# Fitting a minibinder to a DUF4325 domain

The target, a DUF4325 domain-containing protein from Enterobacterales, posed a problem of mixed chemistry. Its site combined helices and strands, with nonpolar side chains lying among charged and polar ones. A binder had to cover the former without stranding the latter away from water.

Target sequence: MSNVNIKLPRGDLASRRLAIPRRYQIEEAINGSNTVFLDLSEVESISESYADELFGVLTVKYGHEAVLQKVKISGAPKSVVKNIAIVIQRRKNEMLKKSVSVGSSFSYLATC

Starting binder, 84 residues: MSEEEEKTAVEAVYFAAGKLSEEEKKKFAERALRVLRKMERRGEAKGNEEFAFLLGIIVVQLLEEKPKMSDDEIIEAFLEFLKD

In silico complex, binder last:
């Protein structure tokens, strides 16, 4: 087991397209059984679209539990943390809705 | 207060405190839980997992910046963060 350190670019992270290669870096490390340490100390802001591509898509692919276990962040400003938290929780909730509606719809009837 | 909210707050601490020692992560997690429980007793908590997740992350950030913040100072700072 080893750690992979990835430093995100300085400034405003706005383009979903530019997040894609970073996501592939993270996925490659996860698939190699590594813990990924993301350094966000030079990030000033992150759009929801960039955050979703980087963290949201990972949540959908691997599940929120695996993402939180294998991916760690440091240095992020509060506004960046807020957007990261929003996209992770949004995708987690989407997956729970899919699981309930596809795999176990009777649970939906029991929770009113 | 649900066990899922407490689990989520702890997960958030470990997510945000990845560079800290295991001992420090445990201390921050215990602090986050104490703060969460205090907010719930005072009626200041939303009682959902998103709230607990944000709280865990913000507790780490506050304690890394000002390690000696009291629980009440953390609560005040977090409530201000939510207003933004």
């Amino acid at each position: 087991m080893s750690n992979v350190n990835i430093k995100l670019p300085r400034g405003d992270l706005a383009s979903r397209r530019l997040a894609i290669p970073r996501r592939y870096q993270i996925e490659e490390a996860i698939n190699g059984s590594n813990t990924v340490f993301l350094d966000l100390s030079e990030v000033e802001s992150i759009s929801e679209s960039y955050a979703d591509e980087l963290f949201g898509v990972l949540t959908v692919k691997y599940g929120h539990e695996a993402v939180l276990q294998k991916v760690k962040i440091s240095g992020a400003p509060k506004s960046v943390v807020k957007n990261i938290a929003i996209v992770i929780q949004r995708r987690k909730n989407e997956m729970l809705k899919k699981s309930v509606s596809v795999g176990s719809s009777f649970s939906y009837l029991a929770t009113c | 207060m649900s066990e899922e909210e407490e689990k989520t707050a702890v997960e958030a601490v470990y997510f945000a405190a990845g560079k800290l020692s295991e001992e420090e992560k445990k201390k921050f997690a215990e602090r986050a839980l104490r703060v969460l429980r205090k907010m719930e007793r005072r009626g200041e908590a939303k009682g959902n997992e998103e709230f607990a997740f944000l709280l865990g992350i913000i507790v780490v950030q506050l304690l890394e910046e000002k390690p000696k913040m009291s629980d009440d100072e953390i609560i005040e700072a977090f409530l201000e963060f939510l207003k933004d």

Every structure and effect described here was computed rather than measured. Each mutant was made from the best design so far, called the incumbent, and compared with it. Mutated positions always belong to the binder.

## E to S at position 50, F to K at position 53

In the binder's third helix, E50 lay against target Q89, and F53 against target L68, A85 and Q89. Here is what S and K did in these places: they sharply lowered predicted affinity. No reliable pose emerged. A charge on a largely nonpolar patch was a plausible cause, though the mutations were not separated.

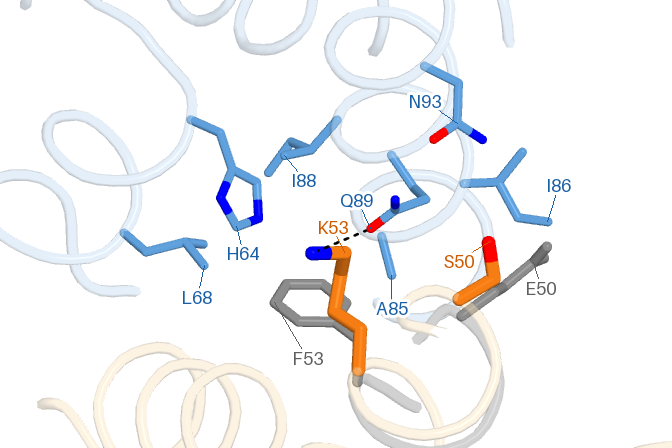
Positions 50 (E to S) and 53 (F to K) near target L68, A85 and Q89, with old side chains gray, new ones orange and target residues blue. These views use one predicted model apiece and draw its polar contacts as dashes; the text counts only contacts that most of the models share.

## F to A at position 53

This mutation cut the same ring back to a methyl group. According to the prediction, it made the binder far worse at holding the target. The model could not place the binder confidently, suggesting that the ring's coverage of target L68 and A85 was central to the interface.

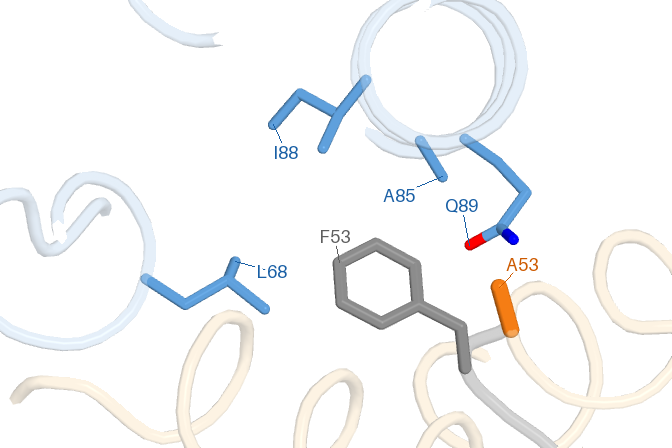
F to A at position 53, with target L68, A85, I88 and Q89.

## L to I at position 62

L62, in the third helix, only grazed target K78. With I there, modelled engagement of the target persisted essentially unchanged. I62 made no lasting contact, as suited a peripheral position. Binder Y14 gained a backbone hydrogen bond to target K72 and binder F53 reached target I88, without evident benefit. The starting design remained the incumbent.

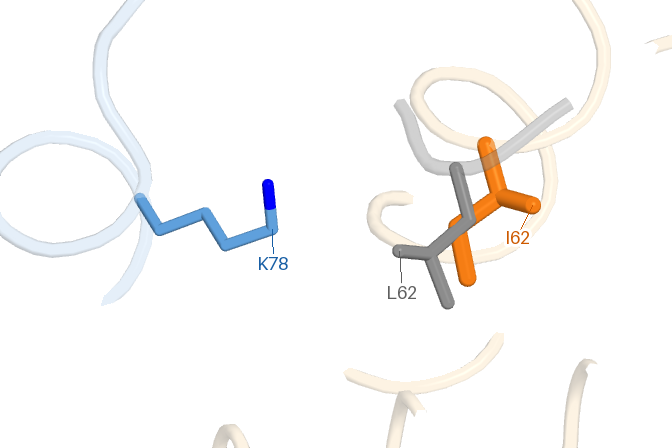
L to I at position 62, with target K78.

## G to L at position 18

G18, in a binder loop, lightly brushed target F37, K72 and I73. Placing L there caused a large drop in predicted affinity. L18 packed against all three and target S74, but binder K19 lost target F37, binder L54 shifted from target A85 to K82, and binder F81 lost its hydrogen bond. The added bulk probably displaced the binder.

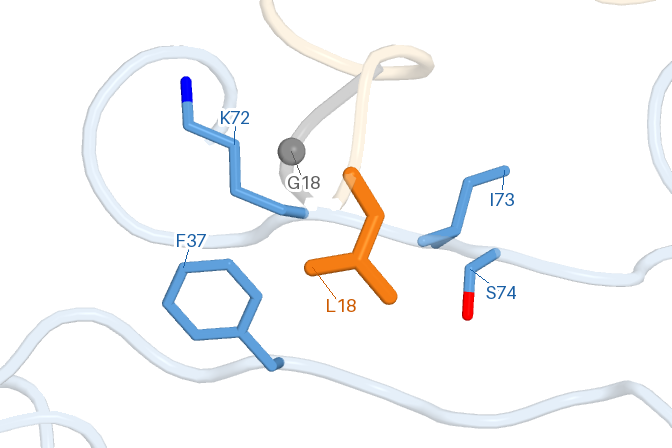
G to L at position 18, with target F37, K72, I73 and S74.

## F to Y at position 53

This mutation added a hydroxyl to the ring resting on target L68, A85 and Q89. The prediction made the mutant much worse at holding the target, and gave it no dependable pose. The snug, mostly nonpolar site may have offered the hydroxyl neither room nor a partner.

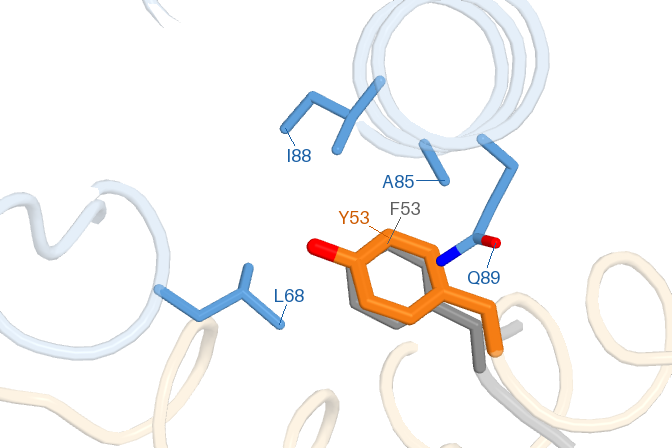
F to Y at position 53, with target L68, A85, I88 and Q89.

## E to A at position 50

A replaced the acidic side chain lying against target Q89. Computed engagement stayed about the same, and the incumbent stood. A50 scarcely reached Q89, while binder F15 and F53 both picked up target I88. The carboxylate apparently contributed little.

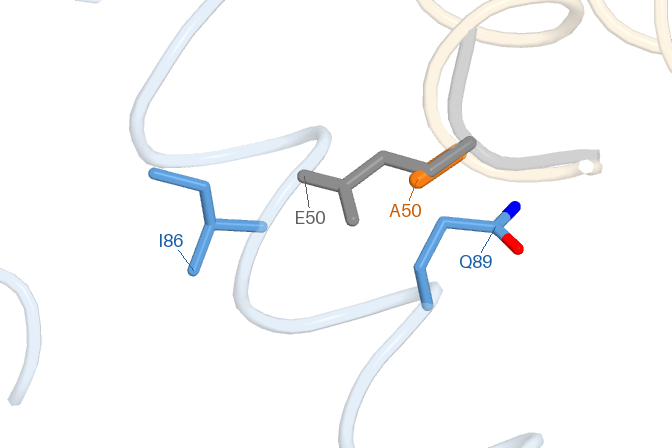
E to A at position 50, with target I86 and Q89.

## E to F at position 11, F to Q at position 15

In the first helix, E11 touched target L68 and sat near the like charge of target E65. F15 packed against target L68, V71, I73 and I84, its backbone hydrogen-bonded to that of I73. Together, the mutations greatly lowered predicted affinity, leaving no credible pose. A polar amide seemed ill suited to the hydrophobic cluster, although the ring at 11 could also have interfered.

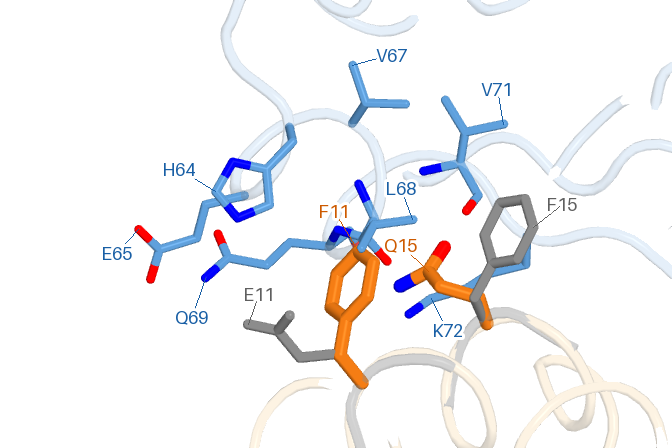
Positions 11 (E to F) and 15 (F to Q), overlaid on the earlier pose, near target E65, L68 and V71.

## G to Q at position 18, L to F at position 62

Both old residues made only glancing contacts, G18 with target F37, K72 and I73, and L62 with target K78. According to the prediction, the pair made the binder worse at holding the target. Q18 packed on target F37 and hydrogen-bonded to target S74, and F62 leaned on K78. However, binder F81 lost target K82 and binder E50 lost target Q89. Bulk at 18 may again have shifted the binder, though F62 could have contributed.

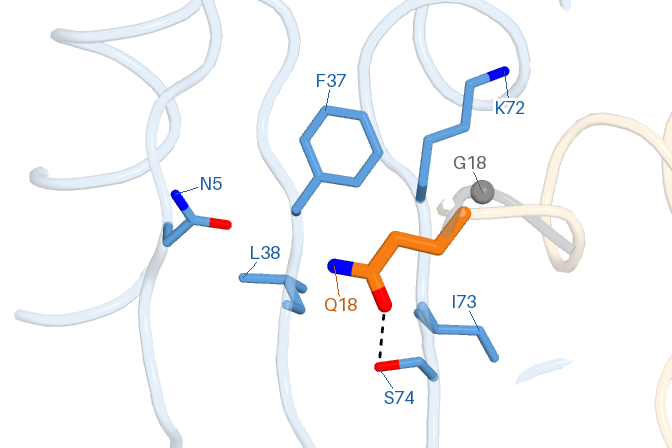
G to Q at position 18, with target F37, K72, I73 and S74.

## F to M at position 15, K to R at position 19

F15 occupied the target's hydrophobic cluster, while K19, in the binder loop, hydrogen-bonded to target N5 and packed on target F37. Modelled engagement by this mutant intensified, and it became the incumbent.

M15 kept target L68, V71 and I73 and the backbone bond, but lost I84. R19 kept both partners, and binder L54 gained target V81 and K82. The flat guanidinium of R may have suited N5 and F37, but neither mutation could be credited alone.

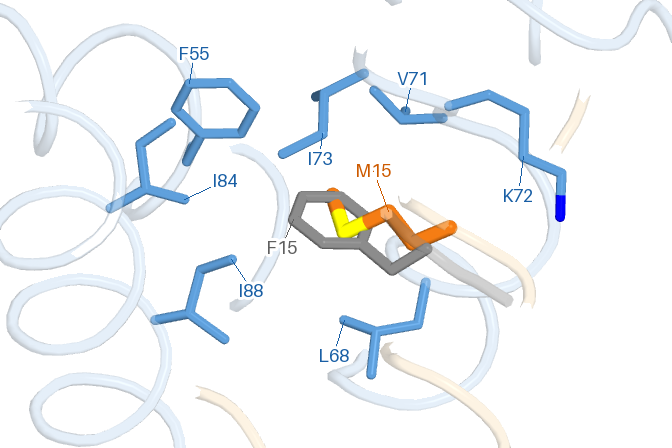
F to M at position 15, with target L68, V71, I73 and I84.

## E to Y at position 11, R to N at position 19

E11 rested on target L68 near E65, and R19 bridged target N5 and F37. The two replacements cut predicted affinity steeply, and the pose became uncertain. N may have been too short to span those partners, or a ring too large for position 11.

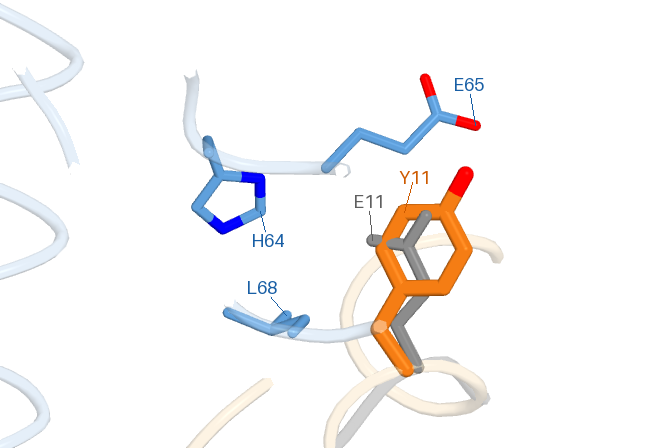
E to Y at position 11, overlaid on the earlier pose, with target H64, E65 and L68.

## M to Q at position 15, Q to A at position 61

M15 contacted target L68, V71 and I73, while Q61, in the third helix, hydrogen-bonded to the backbone of target A76. The mutant was predicted to hold the target far less well, with no settled pose. It put a polar group in the cluster and removed a hydrogen-bonding side chain, and either could have been responsible.

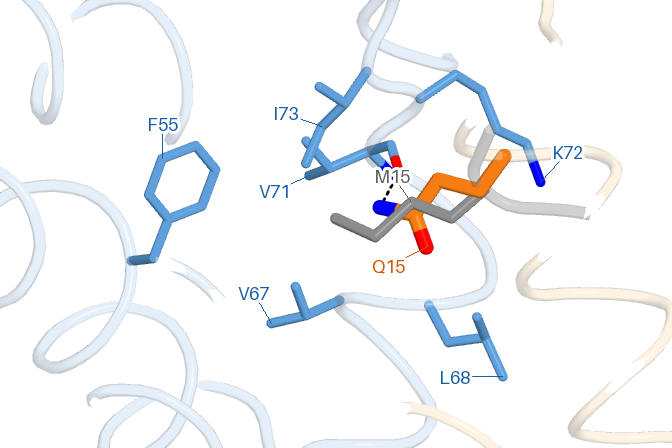
M to Q at position 15, with target F55, L68, V71 and I73.

## F to W at position 53, Q to H at position 61

In the incumbent, F53 covered target L68 and A85, and Q61 reached the backbone of target A76. Computed engagement waned severely with W and H, and no trustworthy complex formed. The larger indole may have overfilled its site, while H may have missed the backbone bond.

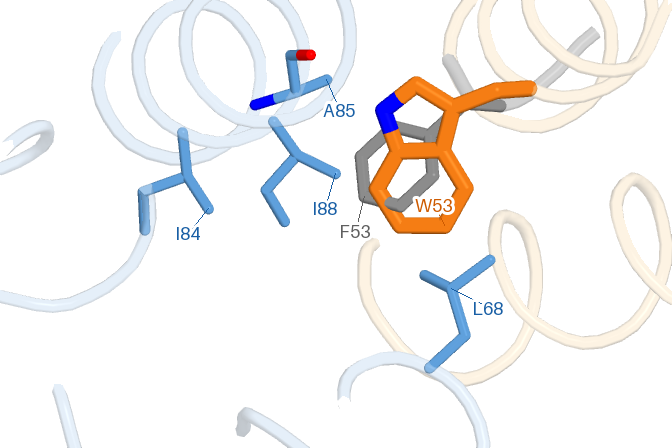
F to W at position 53, with target L68, I84, A85 and I88.

## E to L at position 50

E50 now lay against target I86 as well as Q89. Here is what L did there: it raised predicted affinity, and the mutant became the incumbent. L50 packed against target A85 and I86. Since A had made little difference, the gain probably came from covering this nonpolar helix surface more than from removing the charge.

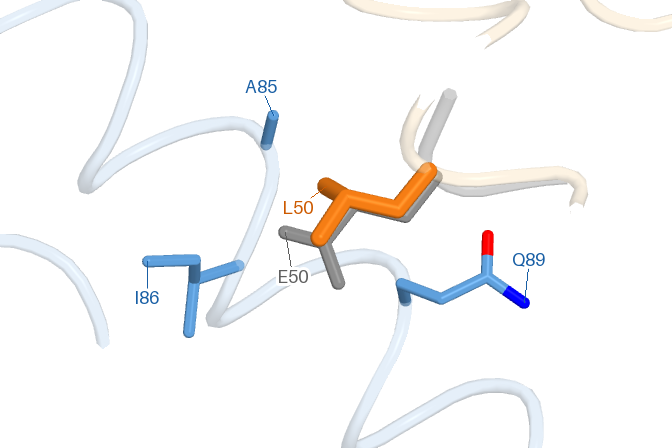
E to L at position 50, with target A85, I86 and Q89.

## M to L at position 15, D to Y at position 84

M15 sat on target L68, V71 and I73, and the binder's last residue, D84, just skimmed target K82. According to the prediction, these mutations left the binder far worse at holding the target. L15 kept the backbone bond but lost V71, Y84 lay on target K78, and binder K25 approached the like charge of target K72. Poorer filling of the cluster, or loss of an acid near target lysines, might have explained the decline.

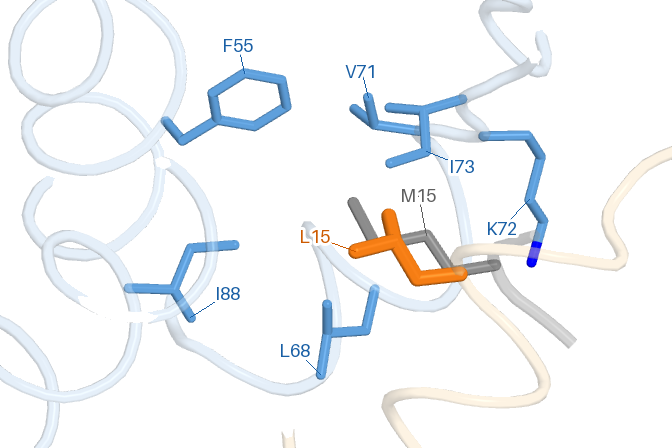
M to L at position 15, with target L68, V71 and I73.

## E to S at position 11, Y to K at position 14

E11 touched target L68 beside E65, and Y14, also in the first helix, had only marginal contact with target K72. Modelled engagement persisted about unchanged, so the incumbent stayed. S11 kept L68 without the like-charge pairing, and K14 made a backbone hydrogen bond to K72. Either both side chains mattered little or their effects cancelled.

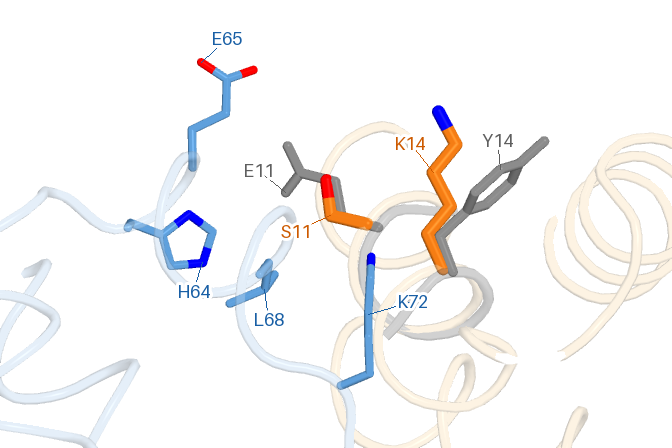
Positions 11 (E to S) and 14 (Y to K), with target E65, L68 and K72.

## M to E at position 15, F to L at position 53

M15 and F53 both contacted target L68, the former also reaching V71 and I73 and the latter A85. Changing them lowered predicted affinity drastically and left the binder without a convincing pose. Burying a carboxylate at 15 was probably costly, which left the effect of L53 itself unknown.

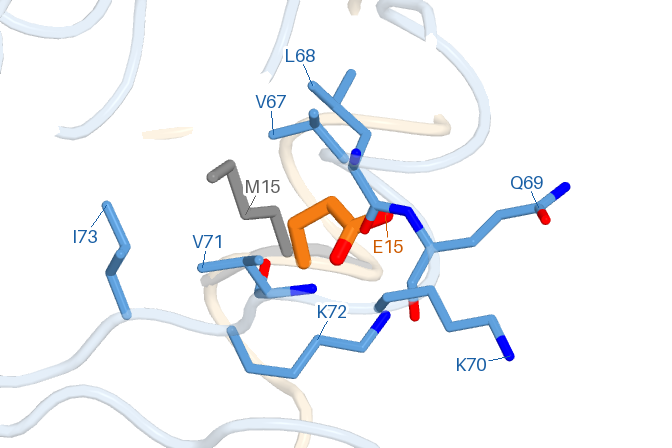
M to E at position 15, overlaid on the earlier pose, with target L68, V71 and I73.

## L to S at position 50, F to Y at position 81

L50 covered target A85 and I86. F81, in the fourth helix, packed along target K78 and K82, with a backbone hydrogen bond to K82. The prediction showed a much weaker hold on the target. S50 touched only target Q89, and Y81 lost K82 while keeping K78 and hydrogen-bonding to its backbone. The new bond apparently did not repay the contacts lost at both positions.

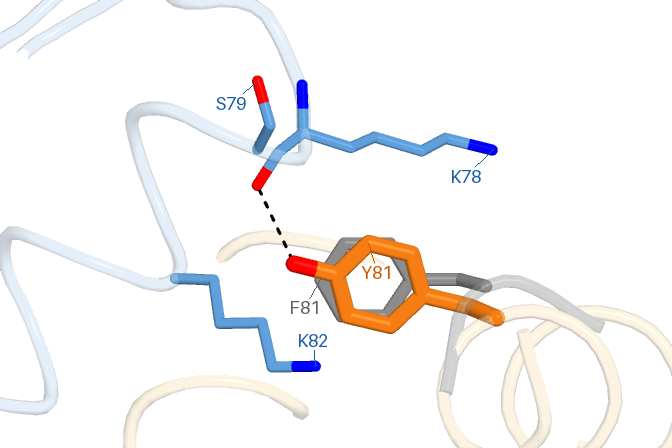
F to Y at position 81, with target K78, S79 and K82.

## T to S at position 8, M to F at position 15

T8, in the first helix, made only faint contact with target K92, and M15 lay on target L68, V71 and I73. Computed engagement intensified, and this mutant became the incumbent.

S8 remained marginal. F15 kept the backbone bond and spread across target F55, L68, V71, K72, I73, I84 and I88. Fuller occupation of the cluster was the likeliest reason, although the mutations were not tested apart. This hinted that R19 had driven the earlier gain made alongside M15.

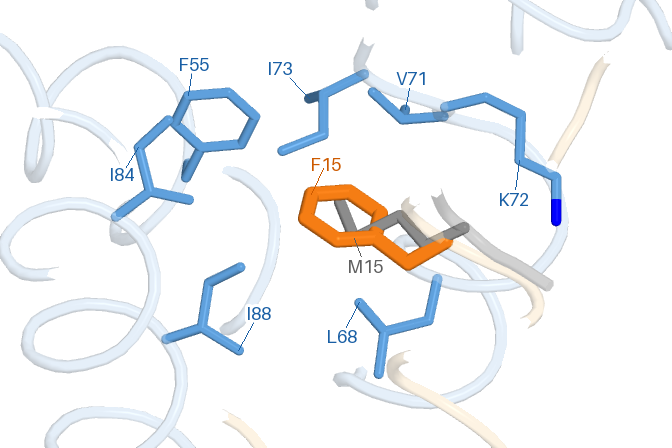
M to F at position 15, with target F55, L68, V71, I73, I84 and I88.

## The final design

That last incumbent was the best overall, with a confidently modelled interface and far better predicted binding than the start. It carried T to S at position 8, K to R at position 19 and E to L at position 50, with position 15 back at F.

Final binder: MSEEEEKSAVEAVYFAAGRLSEEEKKKFAERALRVLRKMERRGEAKGNELFAFLLGIIVVQLLEEKPKMSDDEIIEAFLEFLKD

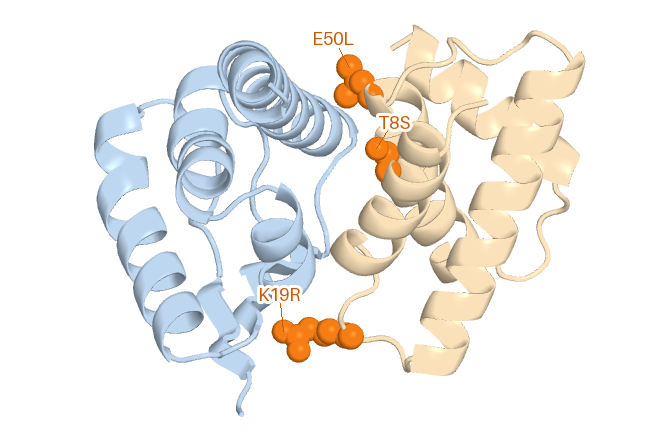
The final complex, with the target pale blue, the binder pale orange and side chains that differ from the start as orange spheres.

## What this target wanted

The predictions favored two phenyl rings at the heart of the interface. Binder F15 filled the cluster around target L68, V71 and I73 while pairing with the I73 backbone, and M was also workable there. Binder F53 covered target L68 and A85, and neither A nor Y could replace it. Beside it, position 50 did best with L against target A85 and I86.

Around this core, the favored design kept binder R19 on target N5 and F37, binder Q61 on the backbone of target A76, and binder F81 along target K78 and K82, though these were only changed in pairs of mutations. Salt bridges joined binder K7, E49 and D84 to target E65, K92 and K78, respectively.

The predictions argued against bulk in place of binder G18 and, less directly, against polar or charged side chains at 15 and rings at 11. Extra contacts at the rim did not help when established ones were lost.